# Side-chain substitutions in a minibinder against a Nitrosotalea SHSP domain

The target is an SHSP domain-containing protein from Nitrosotalea.

Target sequence: MMSDFGKFIEKQMGSFFDDTVFNDFIHKELIPLSHLKERHSSWILDMDLPMVDKKNIEITHSEDSITIKAKLTKTFCVSRGNTVTEFDYFKKTVKIPGGVDAKQISASFKNGILRIMMPKRVQGKKIPIK

Starting minibinder: MSEKKKKLFEEVKEEMRELFKNFTSLEDMVKIVKKIAKENKGLLAILAPFFLDRVKYSKGEISKEELAQDFIYIVFLYFLASQ

Backbone model:
């Protein structure tokens, strides 16, 4: 009989293998570890990008998502038996949470961590006089 | 090319399922990551985020699900490395 923690891990593994991760992975794309956190006035997305220079990070967004692409300073390789897999860059697309003011999204990169700040919309903001 | 990599993914998935089938706690995840760190120096650059996220989890800053996803990805890369 599988333990409750075993069932939890099995569910997480199914989620990992059932999304679009496979397609990104097979194109020499390494998926960065990332975490999205809600704060009172903003959402924070932290993304771990080791072996990346700031100048090689591209962040683009559409109406409802952010795509991060970051070239590695050197090719990262793993091997299994006689199969070698090489990765040239990180890539990940993340859905923007509801209520975010897209015009105010900003990013910083420090110590290998890309932080994307997504401020929530604020009602009652001053209206500029044109 | 994608068919070969899809088959590799399925093989790795089954090996991971076998590893995890007797897991009972988060401590089992930590033991495996420590073993990976000891055995596969090619993965050292990607292991630091797991340890940082373990600290965040202990502070309530990320969920158990988020930590588990980090863990699963690291183990996935470990099985791809096959050392």
């Amino acid at each position: 009989m599988m333990s409750d923690f075993g069932k939890f891990i099995e569910k997480q593994m199914g989620s990992f293998f059932d999304d679009t991760v496979f397609n990104d992975f097979i194109h020499k794309e390494l998926i960065p570890l990332s975490h999205l956190k809600e704060r009172h006035s903003s959402w924070i997305l932290d993304m771990d990008l080791p072996m990346v220079d700031k100048k090689n990070i591209e962040i683009t967004h559409s109406e409802d998502s952010i795509t991060i692409k970051a070239k590695l300073t050197k090719t990262f390789c793993v091997s299994r038996g006689n199969t070698v897999t090489e990765f040239d860059y990180f890539k990940k697309t993340v859905k923007i949470p509801g209520g975010v003011d897209a015009k105010q999204i900003s990013a910083s990169f420090k110590n290998g961590i890309l932080r994307i700040m997504m401020p929530k919309r604020v009602q009652g903001k001053k209206i500029p006089i044109k | 090319m994608s068919e070969k990599k899809k088959k590799l993914f399925e093989e790795v998935k089954e090996e991971m399922r076998e590893l995890f089938k007797n897991f009972t706690s988060l401590e089992d995840m930590v033991k495996i990551v420590k073993k990976i760190a000891k055995e596969n120096k090619g993965l050292l650059a990607i292991l630091a985020p797991f340890f940082l996220d373990r600290v965040k989890y202990s502070k309530g800053e990320i969920s158990k699900e988020e930590l588990a996803q980090d863990f699963i990805y690291i183990v996935f890369l470990y099985f791809l490395a096959s050392q």

All structures here are computed, and so is every verdict on whether a substitution strengthens or weakens binding; nothing is measured.

## 1. L47->M

Against the incumbent, which is the starting design, the L47->M variant is predicted to lose on affinity. The substitution replaces a branched leucine in binder helix 3 with a more flexible hydrophobic chain. Neither binder settles into a reliable position on the target, so no contact explains the difference.

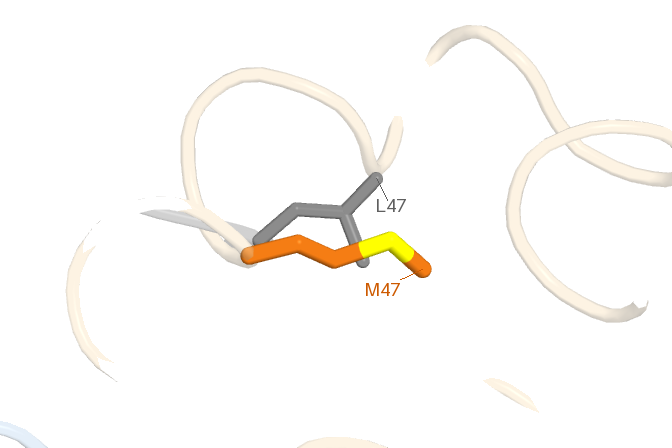
L47->M, with the old binder laid onto the new pose, the old side chain gray and the new one orange; target residues, blue in these close-ups, are too distant to appear. In every panel, a dashed line is a polar contact in that particular model; some don't hold up in repeat predictions, and the text doesn't count them.

## 2. M29->N

With M29->N, predicted binding weakens. A long, nonpolar side chain in binder helix 2 becomes a short amide that is less suited to a helix. Lost hydrophobic surface or helix stability could be responsible, but the docking is uncertain both before and after.

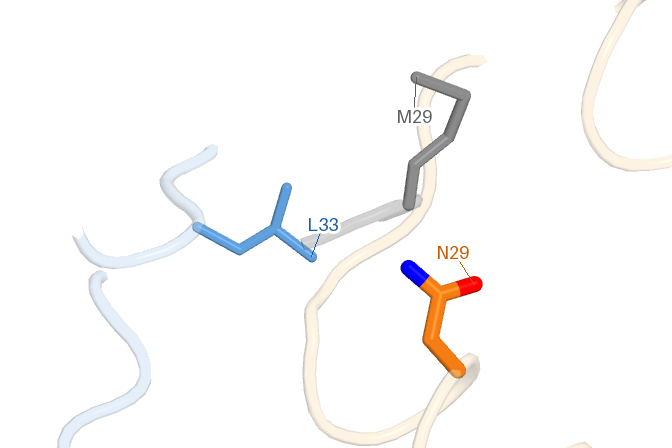
M29->N beside target L33, with the old binder laid onto the new pose.

## 3. L26->M/K56->N/E65->W

The binder bearing L26->M/K56->N/E65->W is expected to stick to the target less well than the incumbent. The substitutions fall in binder helices 2, 3 and 4, respectively, and together remove two charges and add a large ring. No trustworthy complex emerges, and their effects cannot be separated.

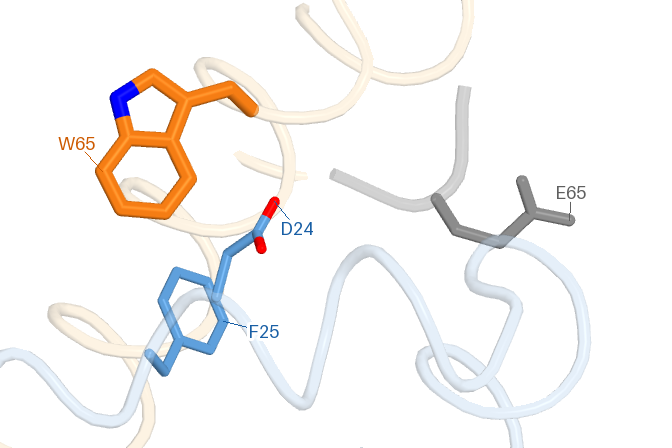
E65->W near target D24 and F25, with the old binder laid onto the new pose.

## 4. R17->F

The R17->F variant loses to the incumbent on predicted affinity. Binder helix 1 gives up a positive charge for an aromatic ring. A ring generally pays off only when it has a surface to rest against, and the still unresolved placement identifies none.

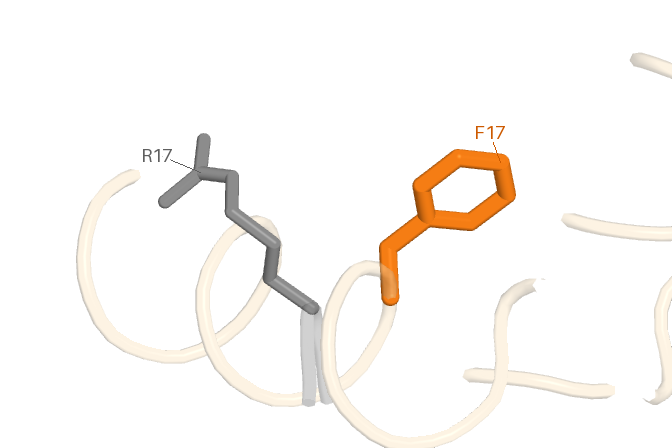
R17->F, with the old binder laid onto the new pose and no target residue near enough to draw.

## 5. F76->K

With F76->K, modelled binding declines. Lysine puts a charge where binder helix 4 had a hydrophobic ring. That would be costly at a buried position, although neither model is secure enough to establish burial.

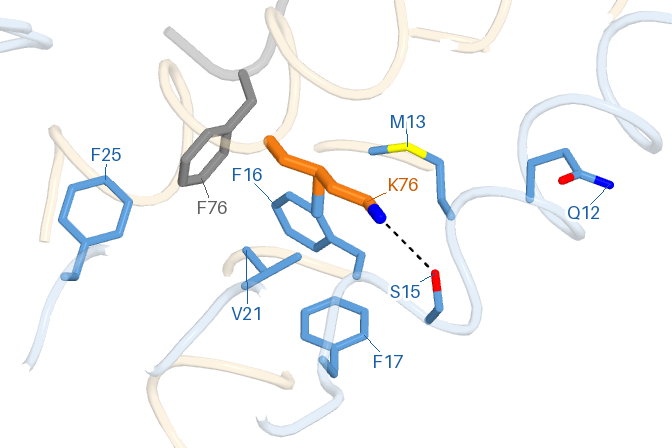
F76->K among target Q12, M13, F16, F17, V21 and F25.

## 6. R17->S/L26->H/L77->Y

The binder bearing R17->S/L26->H/L77->Y is predicted to hold the target more weakly than the incumbent. Binder helix 1 loses its arginine, while leucines in helices 2 and 4 become more polar rings. Binder positions 17 and 26 have now each appeared in two unfavorable variants, but without a dependable pose the cause stays open.

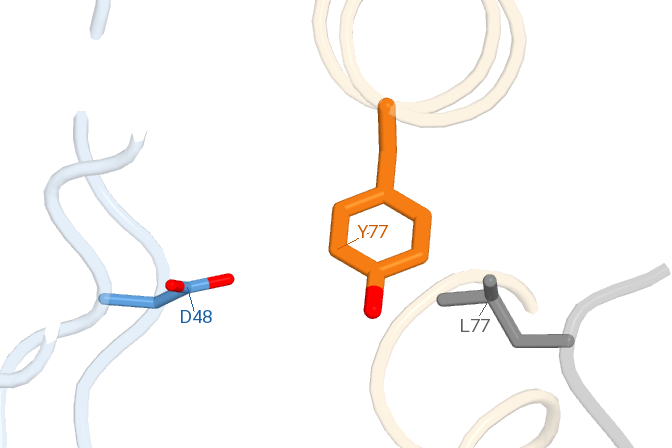
L77->Y near target D48, with the old binder laid onto the new pose.

## 7. K5->V

Against the incumbent, the K5->V variant falls behind on computed affinity. Near the start of binder helix 1, valine removes a charge and introduces branching close to the backbone, which helices tend to disfavor. The docking remains too uncertain to supply an explanation from contacts.

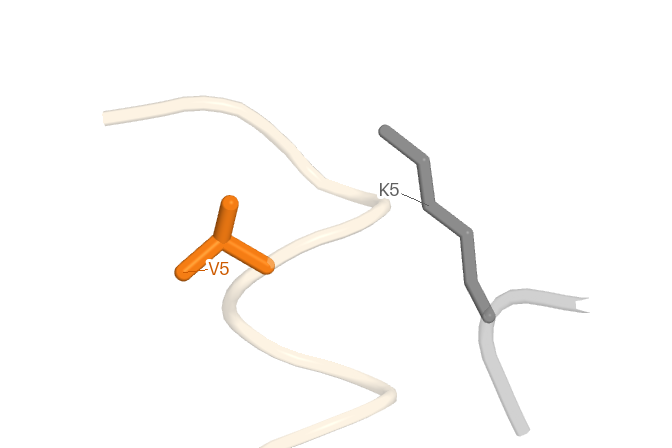
K5->V, with the old binder laid onto the new pose and no target residue within drawing range.

## 8. K6->Y

With K6->Y, binding is predicted to weaken. The neighboring lysine of binder helix 1 becomes a bulky, neutral aromatic residue. Again no partner can be assigned to either side chain, and the starting design remains the incumbent.

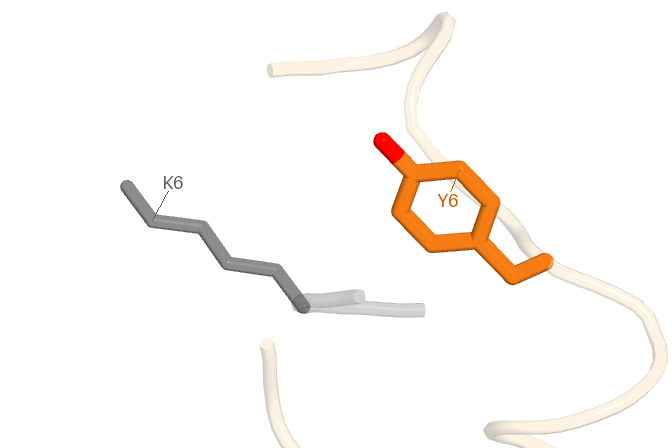
K6->Y, with the old binder laid onto the new pose and no target residue close by.

## 9. F23->M/Q69->K

The binder bearing F23->M/Q69->K is predicted to stick to the target better than the incumbent. For the first time, the complex is defined well enough to read. Binder M23, in a loop, lies against target F5 and forms a hydrogen bond from its own backbone to target S3. Binder K69, in helix 4, has no persistent partner.

A pliable methionine may fit beside the target's N-terminal helix more easily than a rigid ring. Lysine could also act indirectly, however, and neither substitution is tested alone. Both are carried forward.

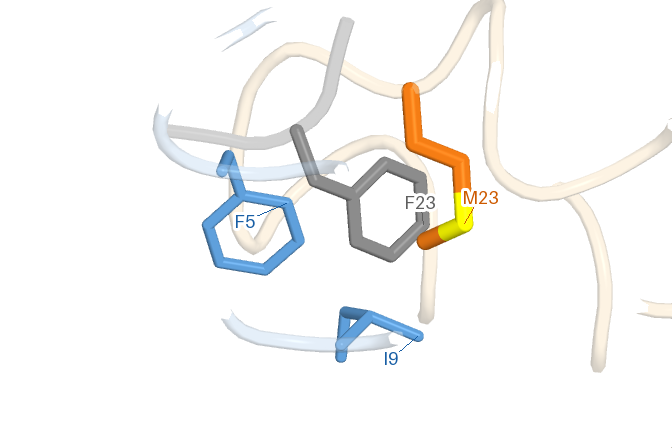
F23->M beside target F5 and I9.

## 10. E15->Q/F79->I

The E15->Q/F79->I variant trails the incumbent in predicted affinity. In the incumbent, E15 of binder helix 1 forms a salt bridge with target R80, and F79 of helix 4 grazes the same arginine. After the substitutions, the binder can no longer be placed reliably.

Glutamine keeps the shape of glutamate but lacks its charge, so loss of the ion pair is a plausible cause. Isoleucine also alters the binder next to target R80 and may share responsibility.

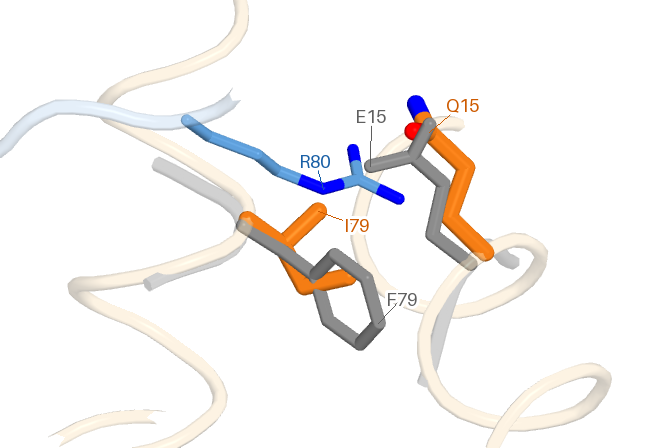
E15->Q/F79->I around target R80.

## 11. F9->W/F71->I/F79->Y

With F9->W/F71->I/F79->Y, predicted binding improves. In binder helix 1, F9 rests against target F17, F22 and F25; W9 keeps these partners and also reaches target V21. The broader indole ring seems well suited to this aromatic cluster.

In binder helix 4, I71 gives up the marginal contact of F71 with target I9. Binder Y79 turns a glancing contact with target R80 into a hydrogen bond, made through the binder's backbone rather than the new hydroxyl. Meanwhile, binder R17 stops leaning on target E10 and M13, and binder M23 loses its bond to target S3. The gain belongs to the three substitutions jointly, and all enter the incumbent.

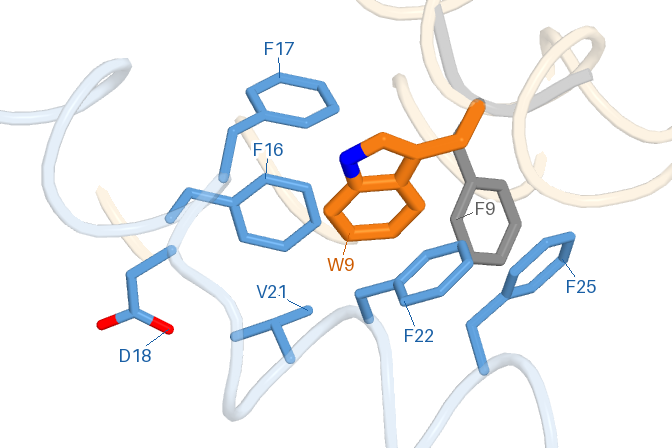
F9->W among target F16, F17, V21, F22 and F25, with the old binder laid onto the new pose.

## 12. F20->A

The binder bearing F20->A is expected to grip the target far less well than the incumbent. F20, in binder helix 1, spans I9 and M13, which lie one turn apart on a target helix. Alanine reaches only target I9.

The backbone hydrogen bond from binder M23 to target S3 returns but does not compensate. Because this is a single substitution, it gives good evidence that the position needs bulk, probably to cover both hydrophobic side chains. F20 stays.

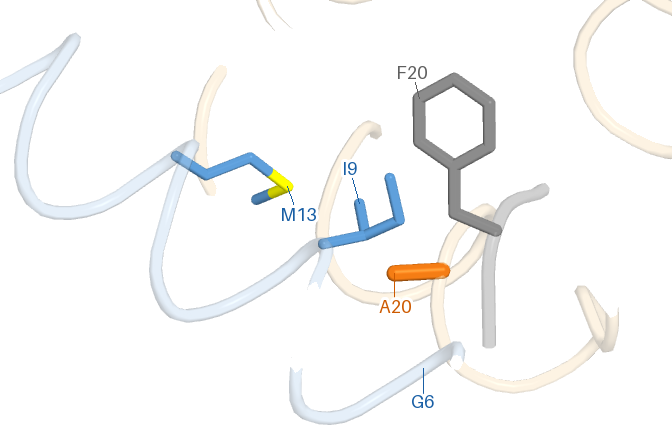
F20->A facing target G6, I9 and M13.

## 13. K5->E/Y73->T

Against the incumbent, the K5->E/Y73->T variant wins on predicted affinity. In binder helix 1, K5 lies against target F25 and I26, whereas E5 touches F22 and I26; the reversed charge forms no salt bridge. In binder helix 4, Y73 contacts target F16 and I31 and hydrogen-bonds to the I31 backbone. The smaller T73 forgoes that bond and nestles against target I31 and L33.

Other contacts move too. Binder W9 adds target T20, and binder N40 meets target V78 and bonds to the backbone of target S79. Binder K6, L8 and L43 part from target F22, R80 and F76, respectively. This suggests a reseating of the interface, perhaps permitted by the smaller threonine, though either substitution could drive it. Both are kept.

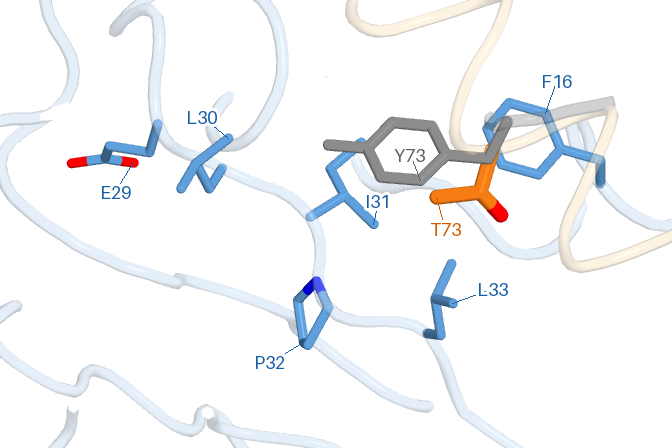
Y73->T near target F16, L30, I31, P32 and L33.

## 14. N40->F

With N40->F, predicted binding weakens sharply. N40, in a binder loop, sits against target V78 and S79 and hydrogen-bonds to the S79 backbone. With phenylalanine there, the model loses its well-defined docking altogether.

The ring cannot reproduce the amide's hydrogen bond, and it may crowd the target strand or distort the binder loop. The result does not distinguish these explanations. N40 is retained.

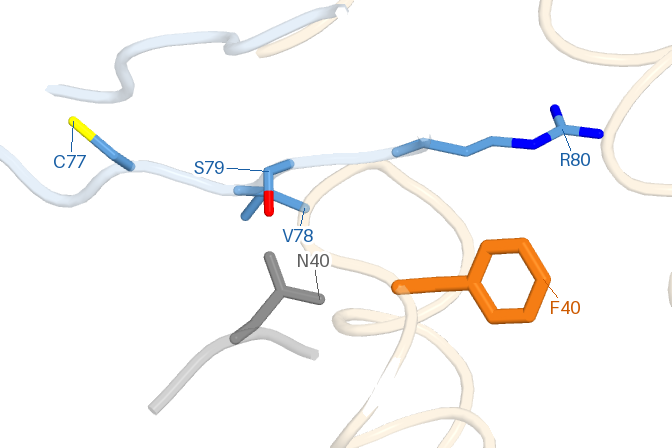
N40->F beside target C77, V78, S79 and R80, with the variant laid onto the earlier design's pose.

## 15. W9->L/Y78->Q

The binder bearing W9->L/Y78->Q is predicted to stick far worse than the incumbent. Beforehand, W9 of binder helix 1 covers target F17, T20, F22 and F25, and Y78 of helix 4 lies against target R80. The variant has no credible pose.

Leucine is probably too small to span the aromatic cluster as phenylalanine and tryptophan do, and glutamine offers the arginine no ring face. Either loss could matter, and neither substitution is kept.

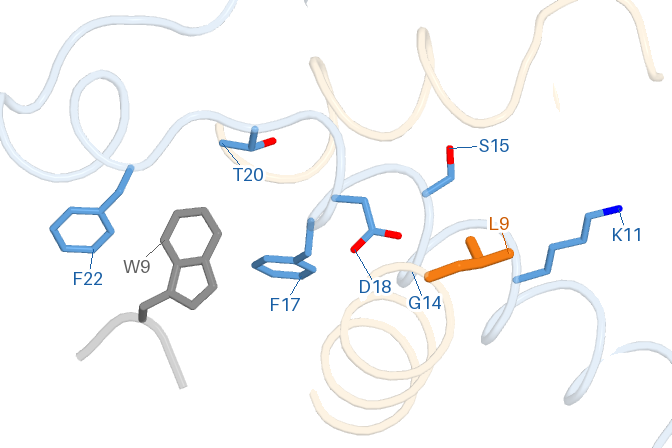
W9->L near target F17, T20 and F22, with the variant laid onto the earlier design's pose.

## 16. F76->Y/Y78->S/L80->V

The F76->Y/Y78->S/L80->V variant loses heavily to the incumbent on computed affinity. All three positions lie in binder helix 4. In the incumbent, binder F76 sits among target F16, F17, F25 and I31, binder Y78 meets target R80, and binder L80 touches target F25. The variant's placement becomes unreliable.

Tyrosine brings a hydroxyl into nonpolar surroundings, an objection that would also fit the earlier lysine at position 76. Serine removes a ring, and valine shortens the reach toward target F25. No one substitution can be singled out, and the incumbent stands.

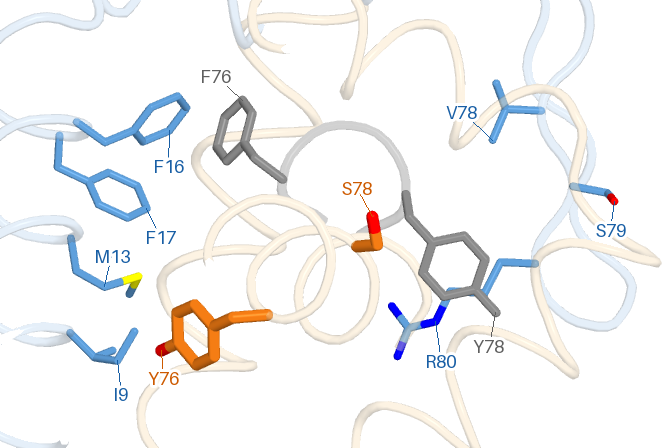
F76->Y/Y78->S near target M13, F16, F17, V78 and R80, with the variant laid onto the earlier design's pose.

## 17. P49->G

With P49->G, modelled binding strengthens. P49, in binder helix 3, presses against target D48 and P50, while G49 makes no lasting contact. The pose shifts: binder L43 reaches target P50, and binder L8 and V12 settle against target R80. Binder W9 releases target T20, and binder N40 loses both its contact with target V78 and its bond to target S79.

Removing the rigid proline ring probably lets the helix seat differently, so the benefit appears at other residues. The hydrogen bond of binder N40 is evidently dispensable in this pose, suggesting that N40->F may have suffered from bulk or loop distortion. G49 is kept.

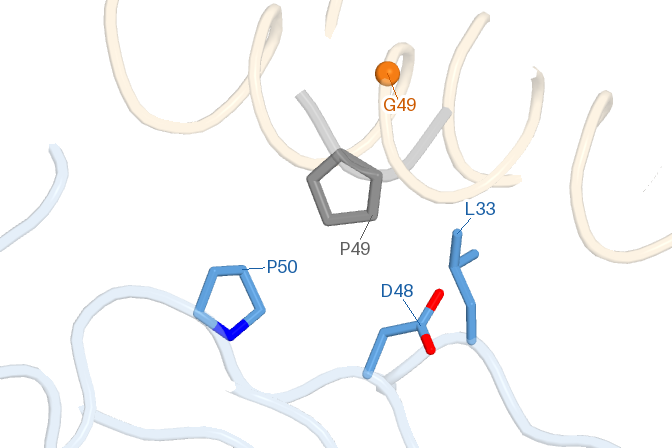
P49->G near target L33, D48 and P50.

## What the target wants from a binder

The best design overall carries K5->E/F9->W/F23->M/P49->G/Q69->K/F71->I/Y73->T/F79->Y. It is predicted to bind far better than the starting design, with a confidently modelled interface.

Final sequence: MSEKEKKLWEEVKEEMRELFKNMTSLEDMVKIVKKIAKENKGLLAILAGFFLDRVKYSKGEISKEELAKDIITIVFLYYLASQ

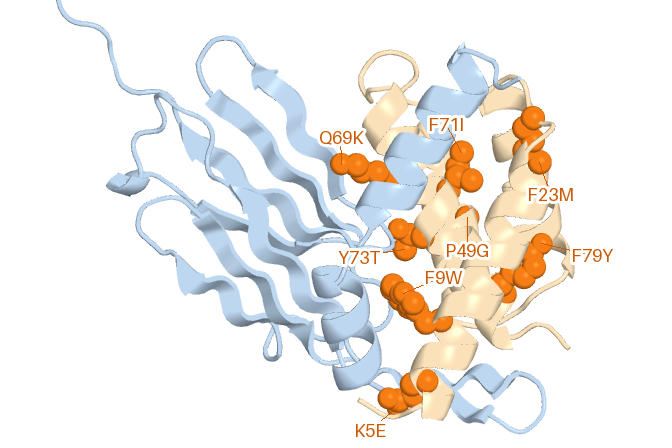
The whole final complex, with the target pale blue, the binder pale orange and the side chains that differ from the start as orange spheres.

Above all, the predictions favor large hydrophobic side chains over the target's helices and the loop between them. Binder W9 covers target F17, V21, F22 and F25, and binder F76 meets target F16, F17 and F25. Binder F20, the best supported by a single substitution, bridges target I9 and M13. Binder L26 and M29 cover target F5.

Aliphatic residues suit the neighboring surfaces, judging mainly from the final model. Binder L43, I46 and L47 gather at target P50, binder L77 and L80 reach target F87, and compact binder T73 meets target L33. At binder position 49, glycine is preferred to proline.

Complementary charges complete the modelled interface: binder E15 pairs with target R80, binder R17 with target E10, binder R54 with target D48, and binder E61 with target K37. The last two pairs are untested by substitution.

The predictions argue against alanine at binder position 20, phenylalanine at 17 or 40, asparagine at 29, methionine at 47, valine at 5, tyrosine at 6 and lysine at 76. More tentatively, because the evidence comes from combined substitutions, they also disfavor neutralizing binder E15 or stripping the aromatic rings from binder positions 9, 78 and 79.